Client: The target is an HTH arsR-type domain-containing protein: MADVDAQQSESMELIAHTFRLLGDVQRLGILHCLQSGEQTVGEIAAQTGASPSNVSKHLATLRASGLVGRRQAGNWAYFEITAPFIFDLCDIVCSGARERLERERASLPTR

The starting nanobody, numbered sequentially along its chain, is: EVQLVESGGGVVQPGGSLRLSCVASRITYDLRYMAWYRQTPGNQRDWLATINSNGDTQYADSVKGRFTVSRDNAKNTVYLQMNSLRPEDTALYYCRDVVHRYWGQGTLVTVSS

Predicted complex (target, then binder):
Amino acid sequence: MADVDAQQSESMELIAHTFRLLGDVQRLGILHCLQSGEQTVGEIAAQTGASPSNVSKHLATLRASGLVGRRQAGNWAYFEITAPFIFDLCDIVCSGARERLERERASLPTR
Amino acid sequence: EVQLVESGGGVVQPGGSLRLSCVASRITYDLRYMAWYRQTPGNQRDWLATINSNGDTQYADSVKGRFTVSRDNAKNTVYLQMNSLRPEDTALYYCRDVVHRYWGQGTLVTVSS
């Protein structure tokens, strides 16, 4: 019983931290890029329009919390999502957000 | 755990076509974000294409217009259609589950005259 309560409290702290990390537009953009698979900092920067140094800073933050991993392959460092639940969150939350935006723009052409 | 099984590799002449398949060892396993890679000896695995559950696709510039990734959810299978094959496409081709980071064992494609 005490061990379960301590594990639940520790789990809630990790969940709260994770939501705070995901509450950043630039980090969400990086995670969106990584849904296609592993990428280098340069590839992510090109897709997001952010500087490589900014991308590297966000990747380090994501990595420190276990959301992404880094793999060295020859001269390149590749980053990838290592937490499977990120894909679930993206599917559910991003779809819901798009539906809301589409409804709010119903009076305007969507294409 | 779940194993990914690639098939459809073989020997083909330049300009030819092949279709690779990828299935999970368990029929009920959900193939969500799936990617194709290839590897030549002494080199790193190169990303080729990714398809998600909705059918959205992305391609590496090196294969755009020649390769098509697709899925058949009824068969729980992901495909890589490879057209206009060149000797440079000779490689071991891998399917990857991007969500859980599983690799298949690979299927060999040889393009030779």
């Amino acid at each position: 019983m005490a061990d379960v309560d301590a594990q639940q409290s520790e789990s809630m702290e990790l969940i709260a931290h994770t939501f705070r990390l995901l509450g950043d537009v630039q980090r969400l953009g990086i995670l969106h890029c990584l849904q296609s698979g592993e990428q280098t900092v340069g590839e992510i920067a090109a897709q997001t329009g952010a500087s490589p140094s900014n991308v590297s800073k966000h990747l380090a933050t994501l990595r420190a919390s276990g959301l992404v991993g880094r793999r060295q392959a020859g001269n390149w460092a590749y980053f990838e999502i290592t937490a499977p639940f990120i894909f679930d969150l993206c599917d559910i939350v991003c779809s819901g957000a798009r539906e809301r935006l589409e409804r709010e723009r119903a009076s305007l052409p969507t294409r | 755990e779940v194993q990914l099984v690639e098939s459809g590799g073989g020997v083909v002449q330049p300009g030819g076509s092949l279709r690779l398949s990828c299935v999970a060892s368990r029929i009920t396993y959900d193939l969500r974000y799936m990617a194709w890679y290839r590897q030549t000896p002494g080199n790193q695995r190169d990303w080729l294409a990714t398809i998600n559950s909705n059918g959205d696709t992305q391609y590496a510039d090196s294969v755009k217009g020649r390769f098509t990734v697709s899925r058949d959810n009824a068969k729980n299978t992901v495909y890589l259609q490879m057209n206009s094959l060149r000797p440079e496409d000779t490689a071991l081709y891998y399917c990857r589950d991007v969500v859980h980071r599983y690799w298949g064992q690979g299927t060999l494609v040889t393009v030779s005259s």

Consultant: All structures and binding effects here are computed, and none has been tested experimentally.

Client: What do Arg32 to Lys in the binder's CDR1 and Thr50 to Phe in CDR2 do?

Consultant: The pair is computed to be unfavorable. Arg32 forms salt bridges with the target's Asp88 and Asp91, and Thr50 hydrogen-bonds to the target's Ser36 backbone. The variant has no reliable pose. Lysine keeps the charge but may span two carboxylates less well, though neither replacement is isolated.

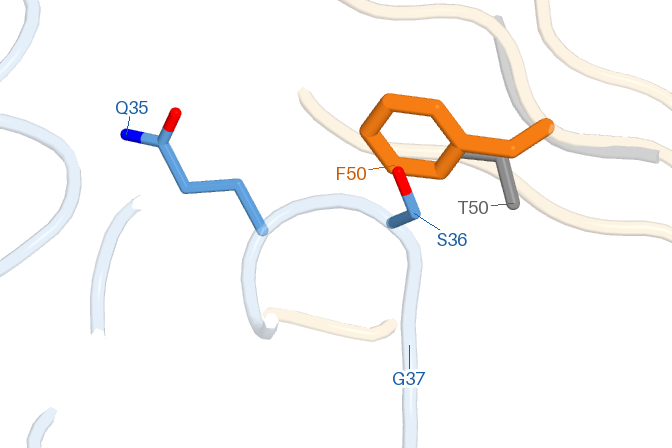
Thr50 to Phe, overlaid on the earlier pose near target Gln35 and Ser36, with the old side chain gray, the new orange and the target blue. Dashes in these pictures mark polar contacts in a single prediction; the discussion ignores those that don't recur across predictions.

Client: What about Ala35 to Asn in CDR1 with Arg101 to Lys in CDR3?

Consultant: This is computed to be unfavorable, with no dependable placement. Ala35 only grazes the target's Ser36, while Arg101 pairs with target Glu80 and rests against Thr82. Lysine's shorter reach or crowding by asparagine could be responsible.

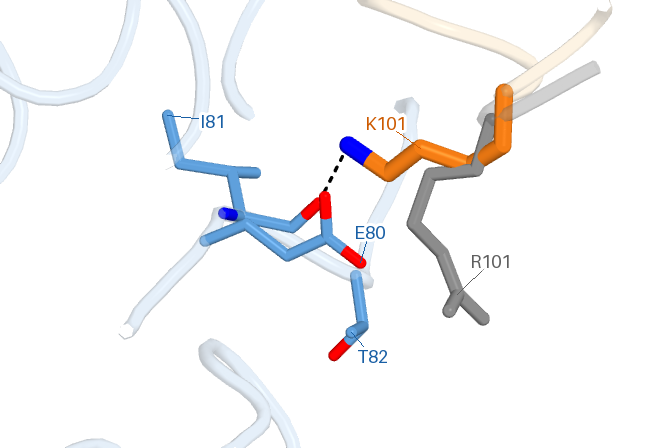
Arg101 to Lys beside target Glu80 and Thr82.

Client: And Arg32 to Glu, Tyr33 to Phe and Val99 to Pro?

Consultant: Together they are computed to be strongly unfavorable, and the pose is unresolved. Glutamate would face the target's two aspartates with a like charge. Phenylalanine lacks the hydroxyl that bonds to target Asp91, and proline may distort CDR3 where Val99 meets target Pro84 and Phe87.

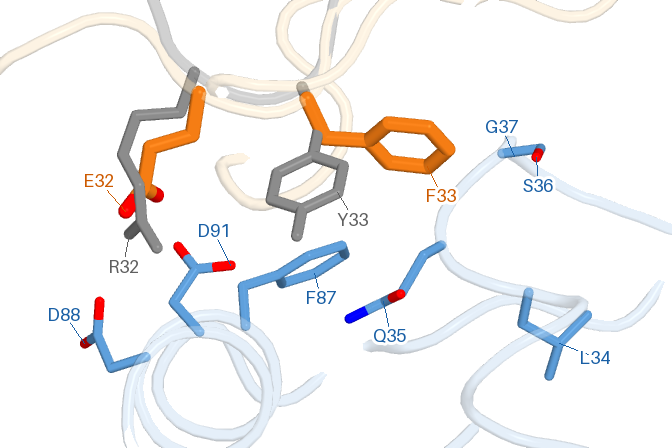
Tyr33 to Phe and Arg32 to Glu, overlaid on the earlier pose near target Phe87, Asp88 and Asp91.

Client: How about Arg32 to Gly, Tyr33 to Leu and Val99 to Leu?

Consultant: The computed effect is very unfavorable, without a trustworthy pose. Glycine cannot form Arg32's salt bridges, and leucine lacks the ring that Tyr33 lays against the target's Gln35 and Phe87. Val99's share is unclear.

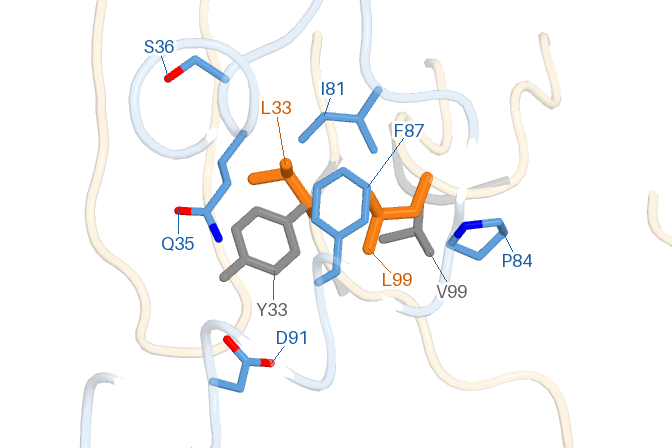
Tyr33 to Leu and Val99 to Leu, overlaid on the earlier pose near target Gln35, Pro84 and Phe87.

Client: What happens with Tyr33 to Phe and Thr50 to Gly?

Consultant: That is computed to be roughly neutral, so the starting design remains the current lead. Phe33 loses the hydrogen bond but sits against the target's Gln35, Phe87, Cys90 and Asp91. Gly50 hardly reaches target Ser36. The binder's Tyr37 and Trp47 pick up target Glu38 and Gln39, while CDR3 lets go of target Pro84 and Thr82. These gains and losses may cancel.

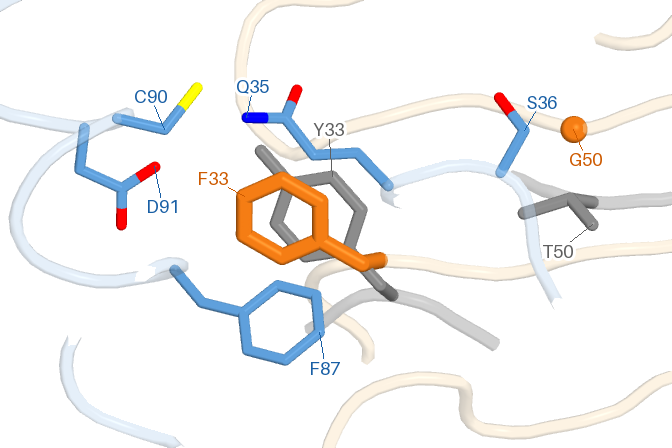
Tyr33 to Phe and Thr50 to Gly near target Gln35, Ser36, Phe87 and Asp91.

Client: And Tyr33 to Leu with Arg101 to Tyr?

Consultant: This variant is computed to be highly unfavorable and cannot be placed with confidence. It gives up both the ring against the target's Phe87 and a positive charge at the target's Glu80. Either could matter.

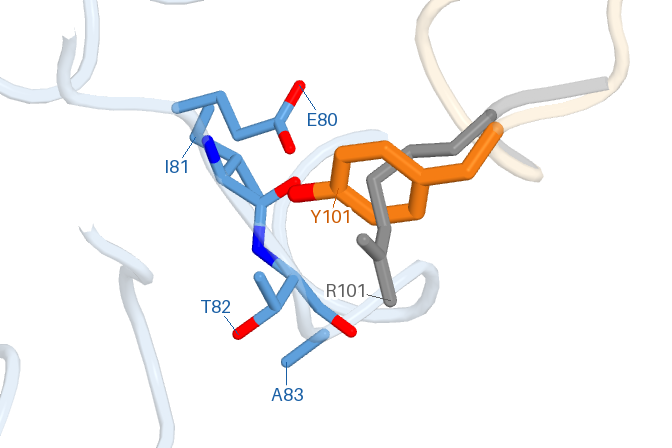
Arg101 to Tyr, overlaid on the earlier pose near target Glu80 and Thr82.

Client: What of Arg32 to Asn, Tyr33 to Arg and, in CDR3, Arg96 to Pro?

Consultant: They are computed to be strongly unfavorable, with no settled pose. Arg96 also forms a salt bridge with the target's Glu80, so two acidic sites lose an arginine partner. Putting arginine at position 33 apparently does not compensate.

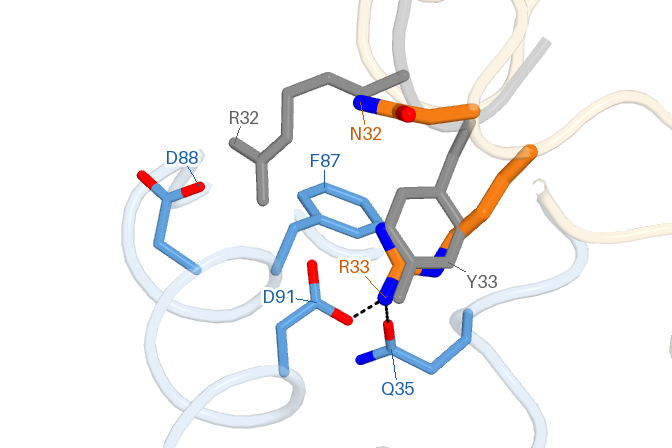
Tyr33 to Arg and Arg32 to Asn near target Phe87, Asp88 and Asp91.

Client: How do Arg32 to Leu and Tyr33 to His fare?

Consultant: The pair is computed to be very unfavorable, and its placement is uncertain. Leucine offers the target's aspartates no charge, and histidine's smaller, more polar ring may cover target Phe87 poorly.

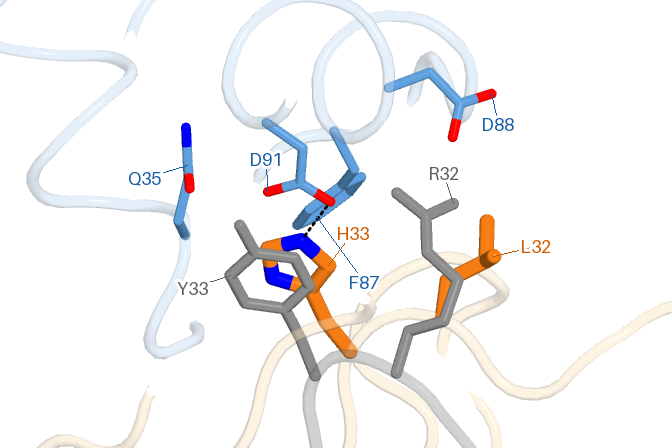
Tyr33 to His and Arg32 to Leu near target Phe87, Asp88 and Asp91.

Client: And Tyr33 to Phe with Arg96 to Tyr?

Consultant: The computed result is sharply unfavorable, with no reliable pose. Since Phe33 is tolerated alongside Gly50, suspicion falls on losing Arg96's salt bridge to the target's Glu80.

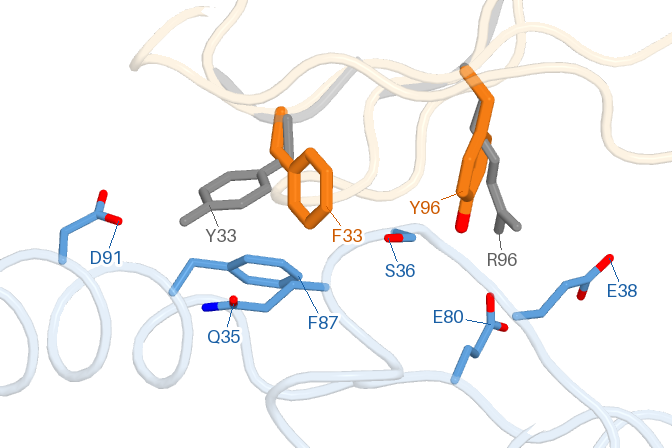
Tyr33 to Phe and Arg96 to Tyr, overlaid on the earlier pose near target Glu80, Phe87 and Asp91.

Client: What about Gln58 to Lys in CDR2 and Val98 to Asn in CDR3?

Consultant: This is computed to be favorable, and the variant becomes the current lead. Val98 lies against the target's Phe87, whereas Asn98 hydrogen-bonds to the backbone of target Gln35 and Ser36. Lys58 gives up glutamine's bond to Ser36 and only brushes that residue and target Gln47. The binder's Gln44 and His100 lose contact with target Ala73 and Pro84. An amide satisfying exposed backbone groups plausibly explains the gain, though Asn98 is not tested alone.

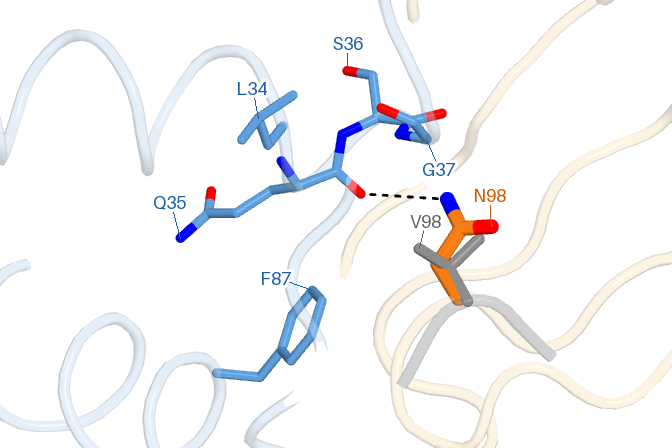
Val98 to Asn near target Gln35, Ser36 and Phe87.

Client: From there, what do Tyr33 to Ile, Thr50 to Ser and Val99 to Ile do?

Consultant: They are computed to be heavily unfavorable, leaving the pose undetermined. Serine keeps a hydroxyl for the target's Ser36, and Ile99 stays hydrophobic. Losing Tyr33's ring and its bond to target Asp91 seems the likeliest cause.

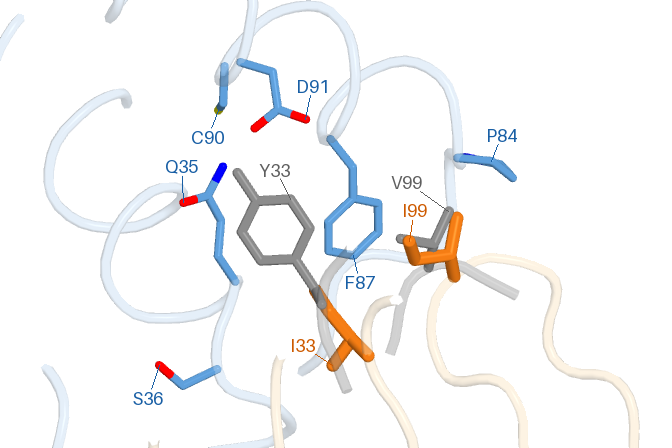
Tyr33 to Ile and Val99 to Ile near target Pro84, Phe87 and Asp91.

Client: And Asp30 to Thr in CDR1 with Thr50 to Leu?

Consultant: The combination is computed to be favorable and becomes the current lead. Position 30 has no persistent target contact before or after. Leu50 trades threonine's hydrogen bond for packing against both Gln35 and Ser36 of the target. In the binder's framework, Trp47 gains contact with target Ser36, and Gln44 bonds to target Tyr78. Broader coverage may outweigh the lost bond.

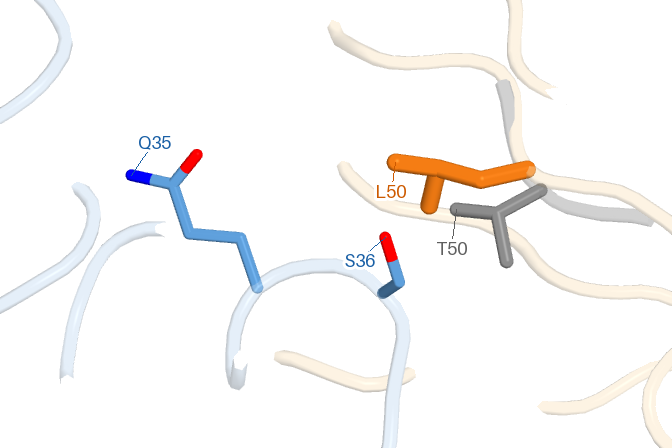
Thr50 to Leu beside target Gln35 and Ser36.

Client: What about Leu50 to Phe, Asn54 to Gly and His100 to Arg?

Consultant: These are computed to be favorable too, giving a new current lead. Phe50 covers the same target residues as leucine, Arg100 lies against target Pro84, and CDR2 position 54 makes no steady contact either way. The binder's Gln44 leaves target Tyr78, and Arg101 loses packing against target Glu80 but keeps the salt bridge. The contacts do not explain the gain. Still, Phe50 fits here, which suggests Lys32 was the problem in their earlier pairing.

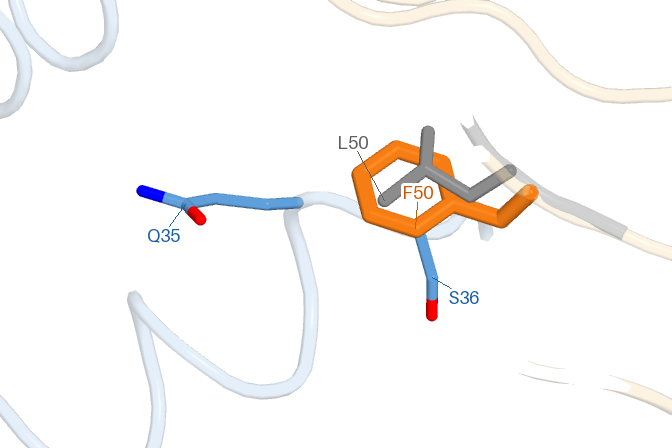
Leu50 to Phe beside target Gln35 and Ser36.

Client: How about Ala35 to Gly and Val99 to Leu?

Consultant: That is computed to be unfavorable. Gly35 loses alanine's light touch on the target's Ser36, while Leu99 keeps valine's partners, target Pro84 and Phe87. Arg101 regains packing on target Glu80, but Trp47 loses a bond to the target's Ser36 backbone and Arg100 leaves Pro84. Either replacement might shift its neighbors.

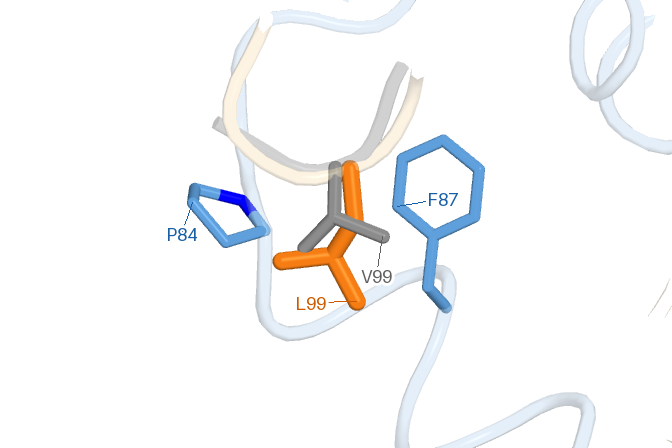
Val99 to Leu beside target Pro84 and Phe87.

Client: And Arg32 to Tyr with Ser53 to Tyr in CDR2?

Consultant: The computed effect is strongly unfavorable. Neither tyrosine holds a steady target contact, so the salt bridges to target Asp88 and Asp91 vanish, along with Ser53's faint contact with Asp91. Arg100 also leaves target Pro84. The missing salt bridges probably matter most.

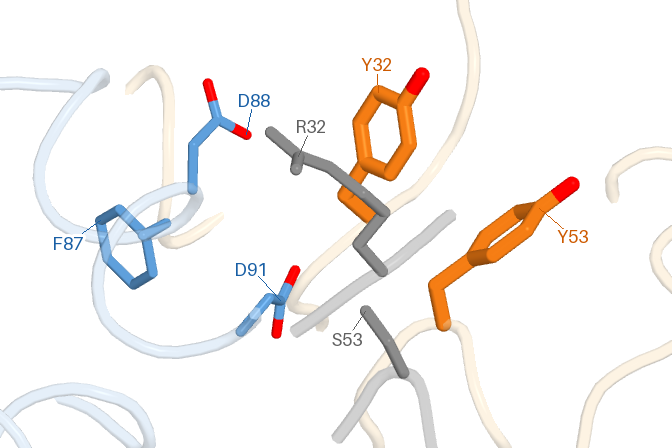
Arg32 to Tyr and Ser53 to Tyr near target Asp88 and Asp91.

Client: What do Phe50 to Pro and Ser53 to Phe do?

Consultant: They are computed to be very unfavorable. Pro50 keeps the target's Ser36 but loses Gln35, and Phe53 finds no lasting partner. Smaller size alone seems insufficient, since glycine was tolerated at position 50 earlier. Proline may strain the strand, or Phe53 may be too bulky.

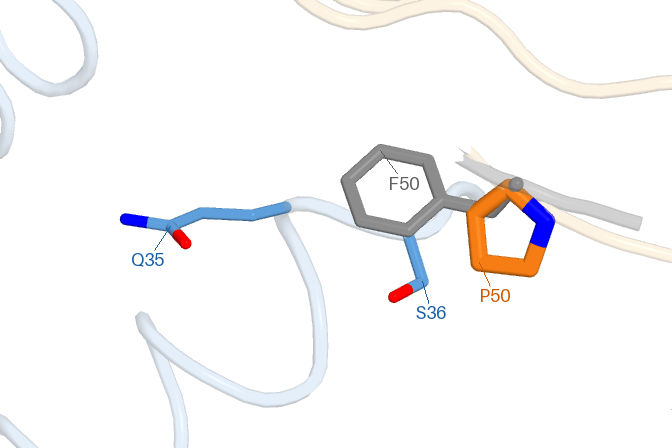
Phe50 to Pro beside target Gln35 and Ser36.

Client: Which design comes out best overall?

Consultant: The current lead, carrying Thr30, Phe50, Gly54, Lys58, Asn98 and Arg100. It is computed to be far more favorable than the start, with moderate confidence in its interface. Its sequence is: EVQLVESGGGVVQPGGSLRLSCVASRITYTLRYMAWYRQTPGNQRDWLAFINSGGDTKYADSVKGRFTVSRDNAKNTVYLQMNSLRPEDTALYYCRDNVRRYWGQGTLVTVSS

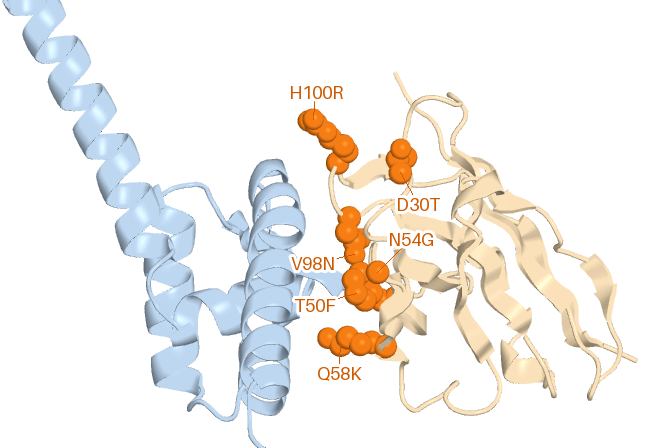
The final complex, with the target pale blue, the binder pale orange and side chains that differ from the start as orange spheres.

Client: So what does this target want from a binder?

Consultant: The predictions favor arginines at its acidic sites: Arg32 for target Asp88 and Asp91, and Arg96 and Arg101 for target Glu80. They favor a large aromatic ring at binder position 33, with Val99 beside target Pro84 and Phe87. Around target Gln35 and Ser36, they favor leucine or phenylalanine at position 50, plus backbone hydrogen bonds from Asn98 and Trp47. Lys58 and Arg100 add contacts with target Gln47 and Pro84.

They disfavor replacing the three salt-bridging arginines, even with lysine, along with aliphatic residues at 33, bulky rings at 53 and proline at the interface. Because every variant combines replacements, each single-position preference remains an inference.